User: The target is a toxin from Cyanobacteriota, and the binder is a nanobody.

Target sequence: MNFEWDEQKNELNISKHGFDFADAYRVFQLPIAVELDERNDYGEDRWIGIGLLDGRIVVIVYTEPDDKTIRIISLRKALTHERKRYEQYLKNRLV

Starting binder: QVQLVESGGGMVQPGGSLRLSCAASGFTISRYTMHWVRRAPGKGPEWVSTILPGIGLTYYADSVKGRFTISRDNAKNTLYLQMNSLKPEDTALYYCAKDQRFLSGDSDELDYWGQGTQVTVSS

The two are predicted to dock like this:
């Protein structure tokens, strides 16, 4: 499994959100809730995940350019309502 | 209409193998997180395995890791559970489940489950 990103987008993400895409692989090592992002027509499938990074609930947006690669688009702290939804998701699914 | 139909259960001796199938209709299986869950006699549901949408990263309960394999065939819209080295404690009714959407703003959407398929492991 390979992780990639646009380095300029990563620099903006660090500045704006305080998260480095180089750490994003750890979000996939723990329970992650994922759904297809249908908010726009991106010309490719985009996924929105809510998971854990270093004890914090984070929202990750990514694409899959091939069957071995995850491309990171955005990584940020979950908003209060997103955190509450993730906590309820865990209670109902992962027993 | 979302529908999940499990099959492939049966009686098998310890150490044997079975392959469960979950035929899905009403949605595209590769676009949702899918799970296998089992319910042993007199017990509540136990999570067994998960496959994410897209590439399909997989996760397993410790009790089945190394013995069970979750997979899917997107062309057939079907989820599978390959169960090897079966033990008496694997005896249960096995269900496949489709995750609900959680970020769409509709928090009332419920998980969907099939009717289950029985697996019995005994000598």
């Amino acid at each position: 499994m390979n992780f990639e990103w646009d380095e300029q987008k990563n620099e903006l993400n660090i500045s704006k959100h305080g998260f480095d895409f180089a750490d994003a692989y750890r979000v996939f090592q723990l329970p992650i809730a994922v759904e297809l992002d249908e908010r726009n027509d991106y010309g490719e499938d985009r996924w929105i995940g809510i998971g854990l990074l270093d004890g914090r609930i984070v929202v990750i947006v990514y694409t899959e350019p091939d069957d071995k690669t995850i491309r990171i688009i955005s990584l940020r702290k979950a908003l209060t309502h997103e955190r509450k939804r993730y906590e309820q998701y865990l209670k109902n699914r992962l027993v | 209409q979302v529908q999940l139909v499990e099959s492939g259960g049966g009686m098998v001796q310890p150490g044997g193998s079975l392959r469960l199938s979950c035929a899905a209709s009403g949605f595209t299986i590769s676009r949702y997180t899918m799970h296998w869950v089992r319910r042993a006699p007199g017990k509540g549901p136990e999570w067994v395995s998960t496959i994410l949408p897209g590439i399909g990263l997989t996760y397993y309960a410790d009790s089945v890791k190394g013995r069970f394999t979750i997979s899917r065939d997107n062309a057939k819209n079907t989820l599978y559970l390959q169960m090897n080295s079966l033990k008496p404690e694997d005896t249960a009714l096995y269900y496949c489940a489709k995750d609900q959407r959680f970020l769409s703003g509709d928090s009332d959407e419920l998980d969907y489950w099939g009717q289950g398929t029985q697996v019995t492991v005994s000598s």

Where does it sit?

Expert: It covers target strands around V34, E35 and I48, nearby loops, and a helix bearing R85 and Y89. Numbering is sequential along each chain, without an antibody scheme. All structures and binding effects here are computed estimates, untested by experiment.

User: Say we put P53S into the binder. Gain, loss, or no real change?

Expert: A predicted loss. In CDR2, proline rests against target V34 and W47; serine keeps only W47. Binder L103 also leaves target I50, though whether either change causes the drop is unclear.

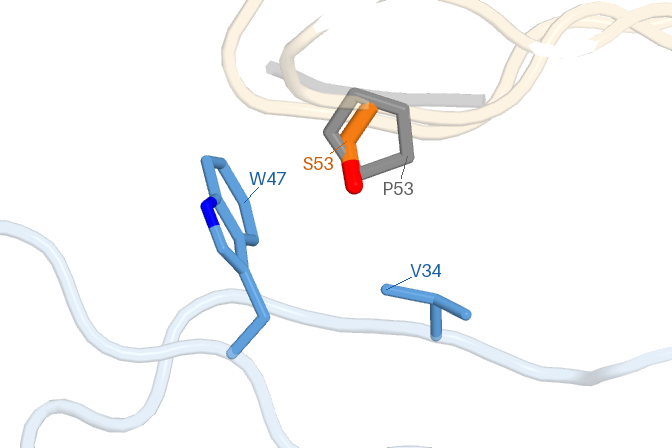
P53S beside target V34 and W47, with the old side chain gray, the new one orange and target residues blue. In every panel, a dashed line is a polar contact in that particular model; the text counts only contacts that most of the models share.

User: Does H35V+G54K weaken binding?

Expert: Yes, it is predicted to. In CDR1, valine loses histidine's faint contact with target Y89. In CDR2, lysine lies against target W47 and E64, which glycine only grazes. These contacts don't explain the decline.

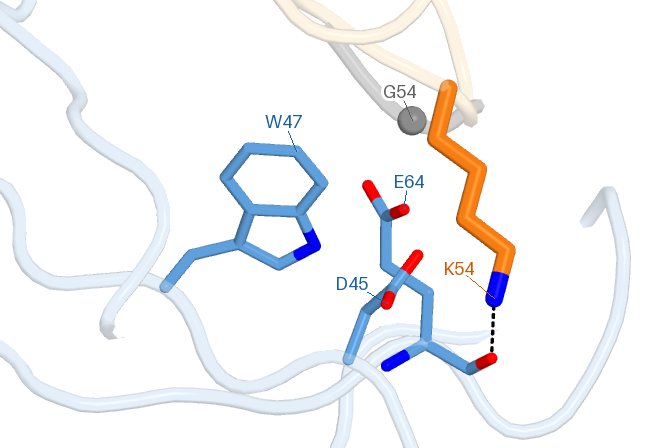
G54K with target D45, W47 and E64.

User: Pick the word for R31E: stronger or weaker?

Expert: Much weaker, by prediction. This CDR1 arginine leans on target L36, and with glutamate the binder cannot be placed reliably. Repulsion from nearby target E38 may contribute.

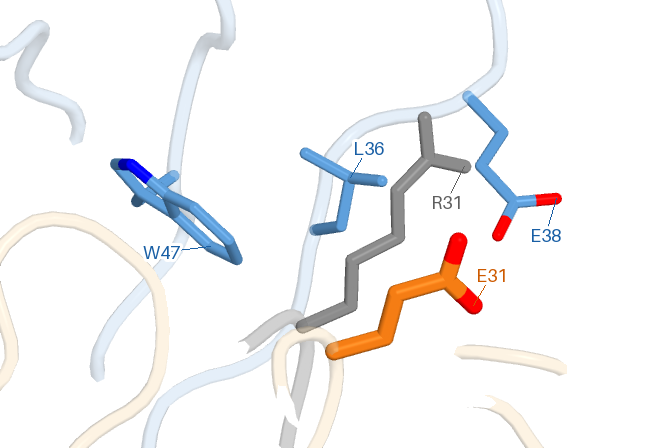
R31E with target L36, E38 and W47.

User: Suppose we make L103I+D111F. Gain or loss?

Expert: A large predicted gain, and this variant replaces the start as the working design. Both edits are in CDR3. Isoleucine preserves leucine's backbone hydrogen bond to target E35 and its packing against E35, I48 and I50. Phenylalanine trades aspartate's salt bridge to target R93 for packing against Y89, N92 and R93. A β-branched residue may suit the strand and a ring the helix, but neither edit can be credited alone.

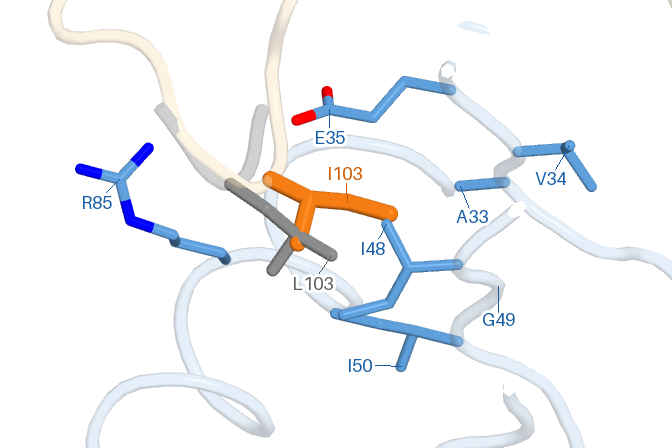
L103I with target V34, E35, I48 and I50.

User: Is T33F+F102I a weaker binder?

Expert: Yes, far weaker in the prediction, with no dependable pose. T33 in CDR1 skims target V34 and Y89, while F102 in CDR3 nestles against target R85 and Y89. Crowding at the first position or losing the ring at the second could be responsible.

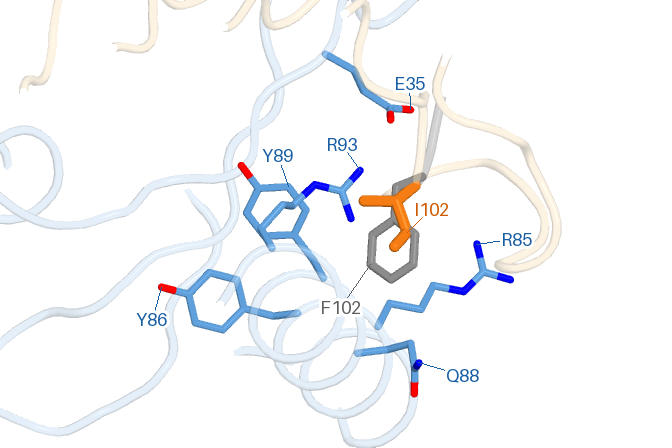
F102I with target E35, R85 and Y89.

User: Stronger or weaker with S104L?

Expert: Stronger, as modelled, so the working design takes this CDR3 edit. Leucine gives up serine's side-chain hydrogen bond to target E35, keeps the backbone one, and reaches target D37, R39 and I48. The larger nonpolar group probably covers surface that serine leaves open. Binder G105 adds a backbone bond to target E35.

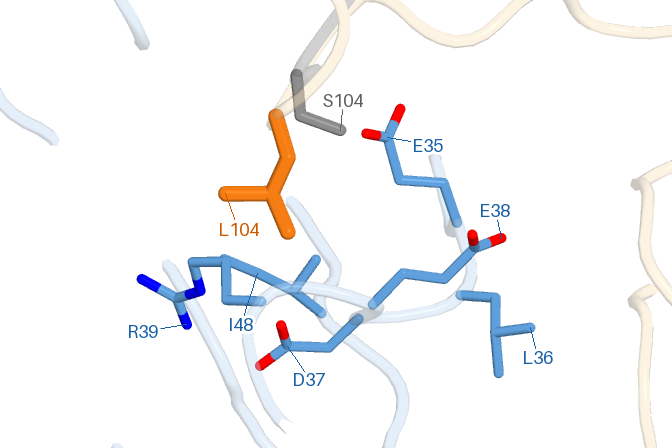
S104L with target E35, D37, R39 and I48.

User: Say we introduce H35E+S107Q. Gain, loss, or neither?

Expert: A large computed loss. Glutamate replaces a faint contact with target Y89 with a salt bridge to R93, while glutamine in CDR3 loses serine's backbone bond to target R85. Binder R101 also loses its bridge to target E35. The new charge pair apparently cannot offset these changes.

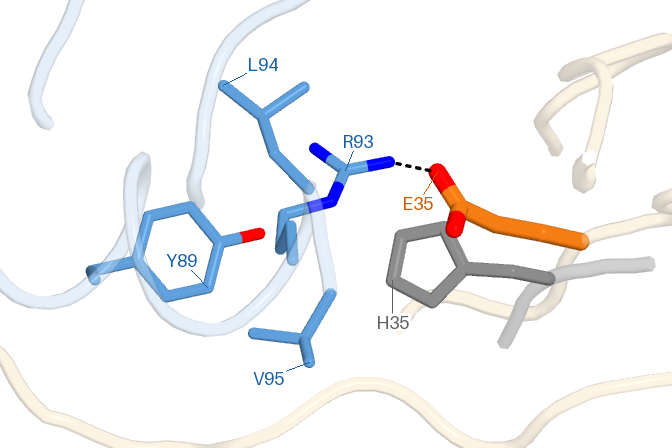
H35E with target Y89, R93 and L94.

User: Would R101M make binding weaker?

Expert: Yes, it is expected to be much weaker. This CDR3 arginine forms salt bridges with target E35 and E38 and hydrogen-bonds to the L36 backbone. Methionine instead settles against target A33, I50, R85, Y86 and Y89. Nonpolar packing there seems a poor substitute for pairing with the acidic patch.

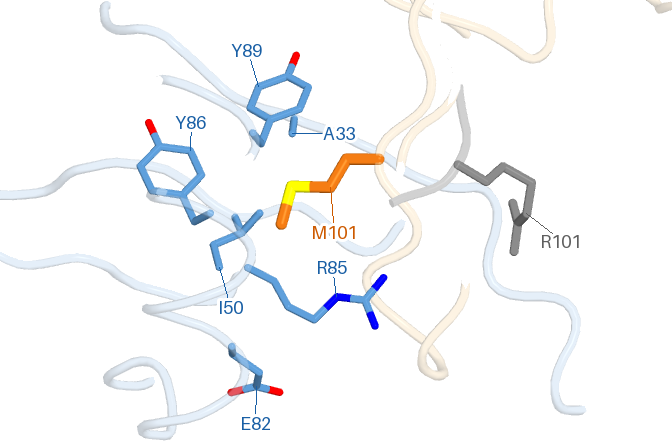
R101M, the old binder overlaid on the new pose, with target A33, I50, R85 and Y89.

User: Which fits R101S+F102S, stronger or weaker?

Expert: Far weaker, the predictions say. Binder S101 touches target Y89 but lacks arginine's salt bridges. Binder S102 merely brushes target E35 and R85, without the ring's packing against A33, R85 and Y89. Charge and bulk disappear together, so their costs cannot be separated.

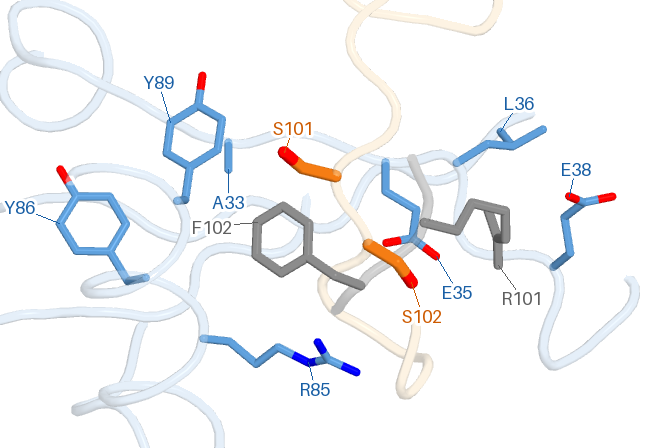
R101S+F102S with target E35, E38, R85 and Y89.

User: With I103V, is there a gain, a loss, or little change?

Expert: A large predicted loss. Valine retains most of isoleucine's contacts but misses target V34. Binder R101, G105 and S107 also lose hydrogen bonds, suggesting that one extra carbon helps seat the whole loop.

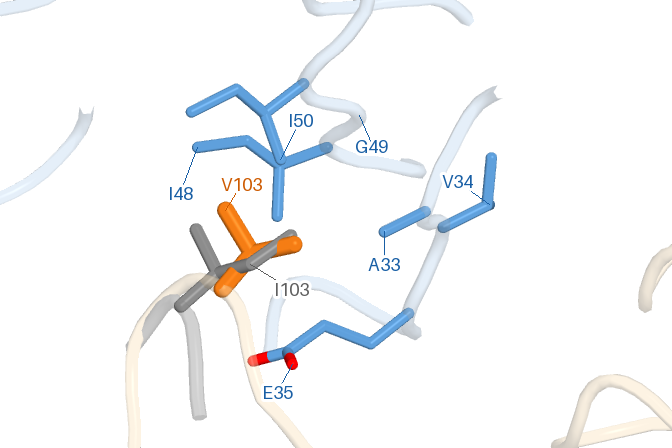
I103V with target A33, V34, I48 and I50.

User: Can you tell me whether Y59V weakens the binder?

Expert: Yes, predicted binding falls sharply. This CDR2 tyrosine lies against target F28 and hydrogen-bonds to its backbone. Valine, shorter and without a hydroxyl, makes no lasting contact. Binder R101 also loses its bridge to target E35.

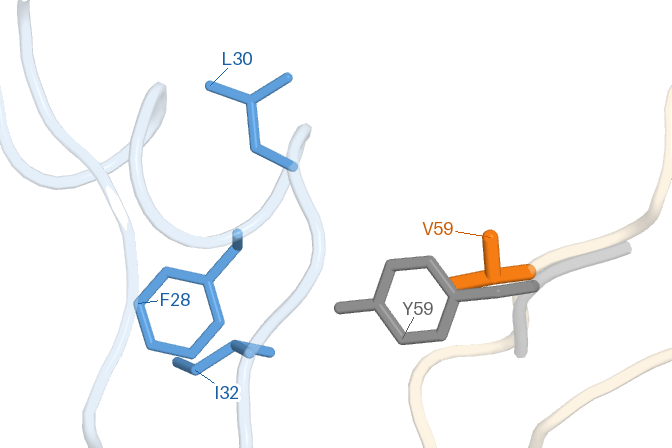
Y59V with target F28, L30 and I32.

User: Stronger or weaker for L104V+F111Y?

Expert: Weaker, as computed. Valine keeps target R39 and I48 but packs against E35 in place of D37. Tyrosine loses phenylalanine's contacts with target Y89 and N92. Either the shorter reach or the added hydroxyl could matter.

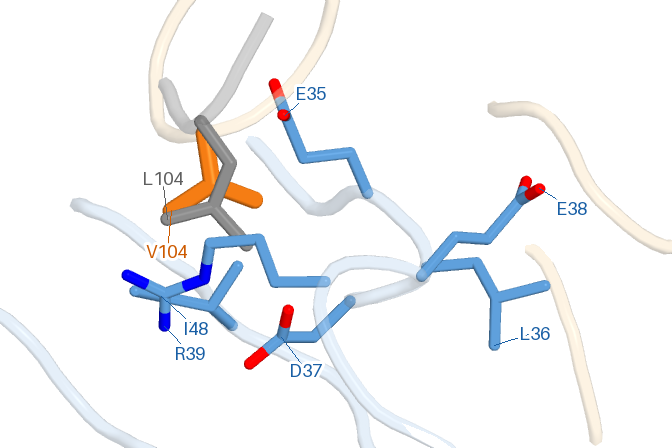
L104V with target E35, D37, R39 and I48.

User: Suppose we build R31L+F102E. Gain or loss?

Expert: A large modelled loss. Leucine only grazes target W47, forfeiting arginine's contact with L36 and its salt bridge to D45. Glutamate makes backbone bonds to target E35 and R85 but lacks the ring's packing. Both edits plausibly contribute.

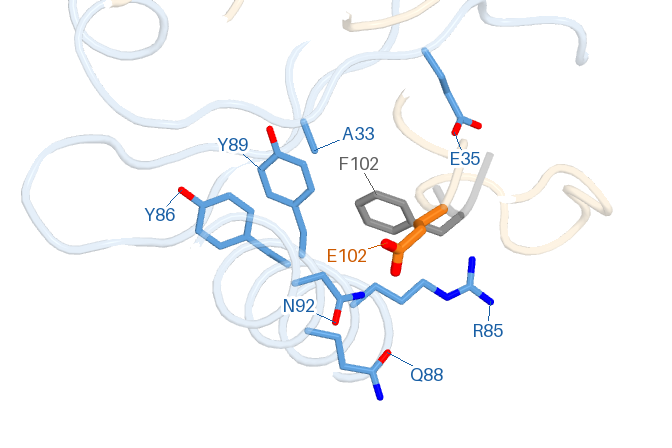
F102E with target A33, E35, R85 and Y89.

User: Does F102W make it a weaker binder?

Expert: Not weaker, just about equivalent in the prediction, so the working design keeps phenylalanine. Tryptophan preserves the contacts with target A33, E35, R85 and Y89 and adds I50 and Y86. There seems to be room for a larger ring, but no reward.

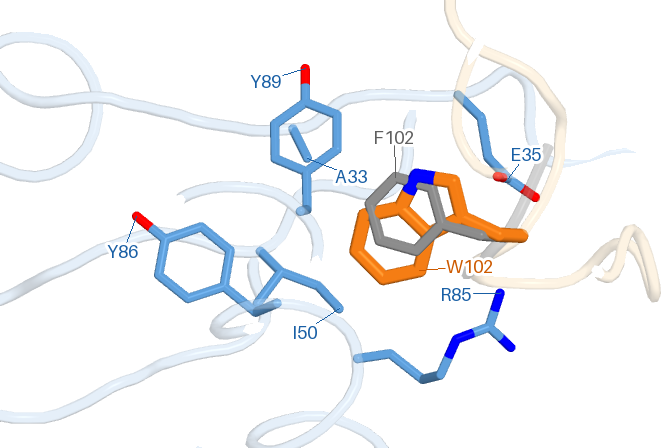
F102W with target A33, I50, R85, Y86 and Y89.

User: Choose for A97Y+L110I: stronger or weaker?

Expert: Weaker, by prediction. Within CDR3, tyrosine reaches target L94 and V95, where alanine has no stable contact, while isoleucine loses leucine's hold on target Q88 and N92. Leaving the helix may outweigh the added packing, though the edits aren't tested separately.

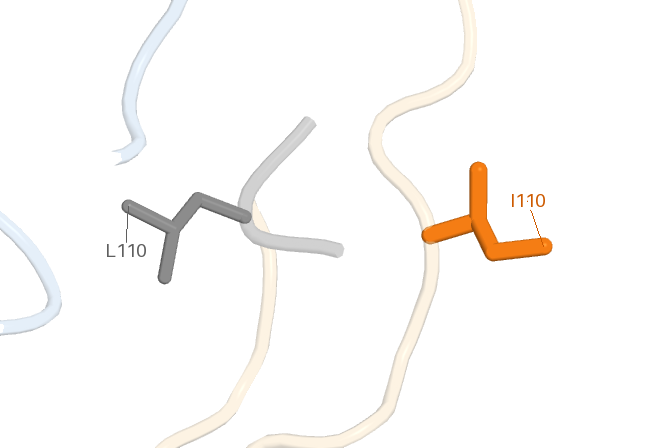
L110I, the old binder overlaid on the new pose, with no target residue near enough to draw.

User: Say we install D99R. Gain, loss, or no real change?

Expert: A large predicted loss. This CDR3 aspartate touches target Y89 and hydrogen-bonds to it. Arginine keeps only the packing, and its positive charge may sit poorly near target R93.

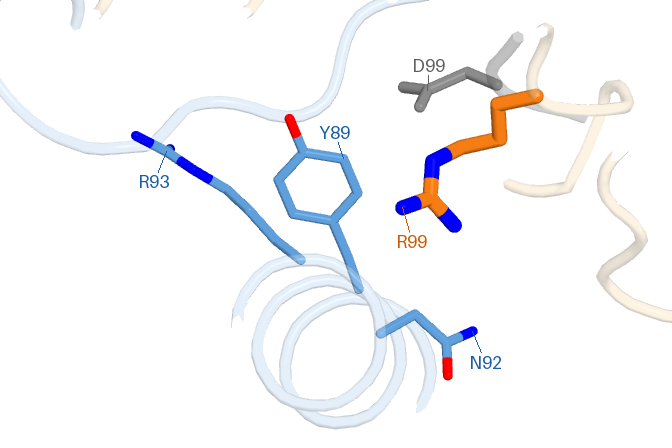
D99R with target Y89, N92 and R93.

User: Would D99Y weaken binding?

Expert: Yes, greatly, as modelled. Tyrosine meets target Y89 and N92 but also lacks the hydrogen bond. With both replacements faring badly, a small hydrogen-bond acceptor appears to suit this position.

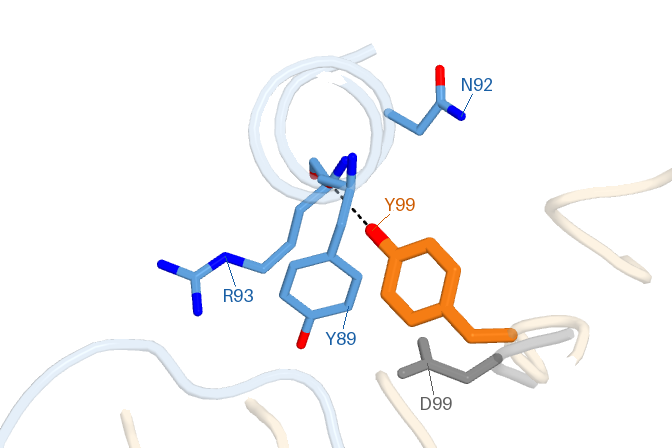
D99Y with target Y89, N92 and R93.

User: Is P53G stronger or weaker?

Expert: Neither; predicted binding is about equal, and proline stays. Glycine only skims target V34, W47 and E64, so proline's packing against the first two looks dispensable in the working design. The contacts don't explain why serine fares worse in the starting binder.

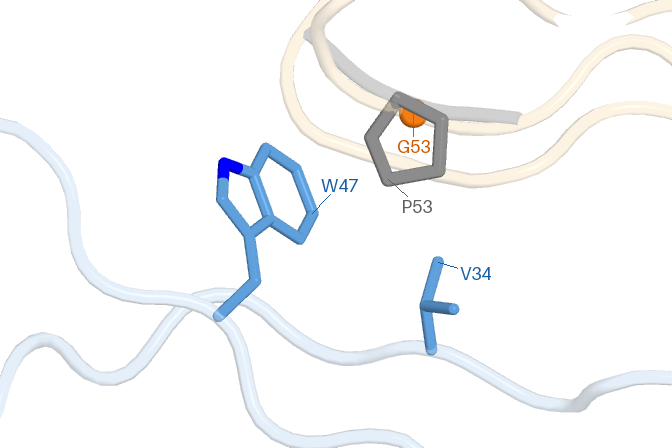
P53G with target V34 and W47.

User: Which design comes out best, and what does this target want?

Expert: The best carries L103I+S104L+D111F and is predicted to bind far better than the start, with a confidently modelled interface.

Final binder: QVQLVESGGGMVQPGGSLRLSCAASGFTISRYTMHWVRRAPGKGPEWVSTILPGIGLTYYADSVKGRFTISRDNAKNTLYLQMNSLKPEDTALYYCAKDQRFILGDSDELFYWGQGTQVTVSS

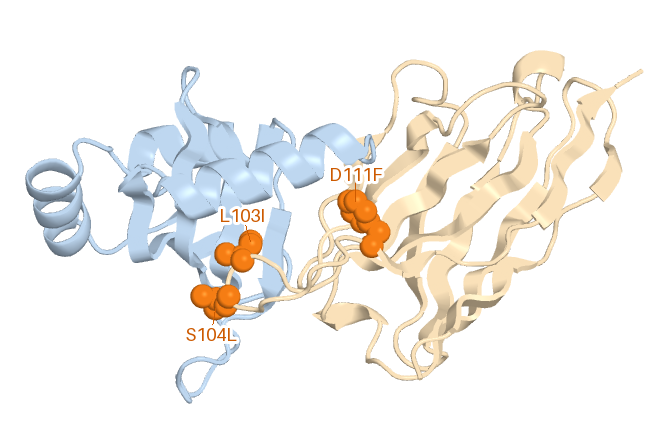
The whole final complex, target pale blue and binder pale orange, with side chains that differ from the start as orange spheres.

The predictions favor a CDR3 whose backbone, from 102 to 105, hydrogen-bonds to target E35. Around that anchor, they favor arginine at binder 101 for target E35 and E38, phenylalanine or tryptophan at 102 against target R85 and Y89, isoleucine at 103 over the strands, and leucine at 104 reaching target D37, R39 and I48. Along the helix, they favor binder D99 for its bond to target Y89, and probably binder L110 and F111, whose support comes from paired edits. Outside CDR3, they favor binder R31 near target L36 and D45, and binder Y59 against target F28.

They argue against an acid at binder 31, bulky residues at 99, an uncharged side chain at 101, and shorter ones at 59 or 103. Extra packing is not expected to help when it costs the existing salt bridges and hydrogen bonds.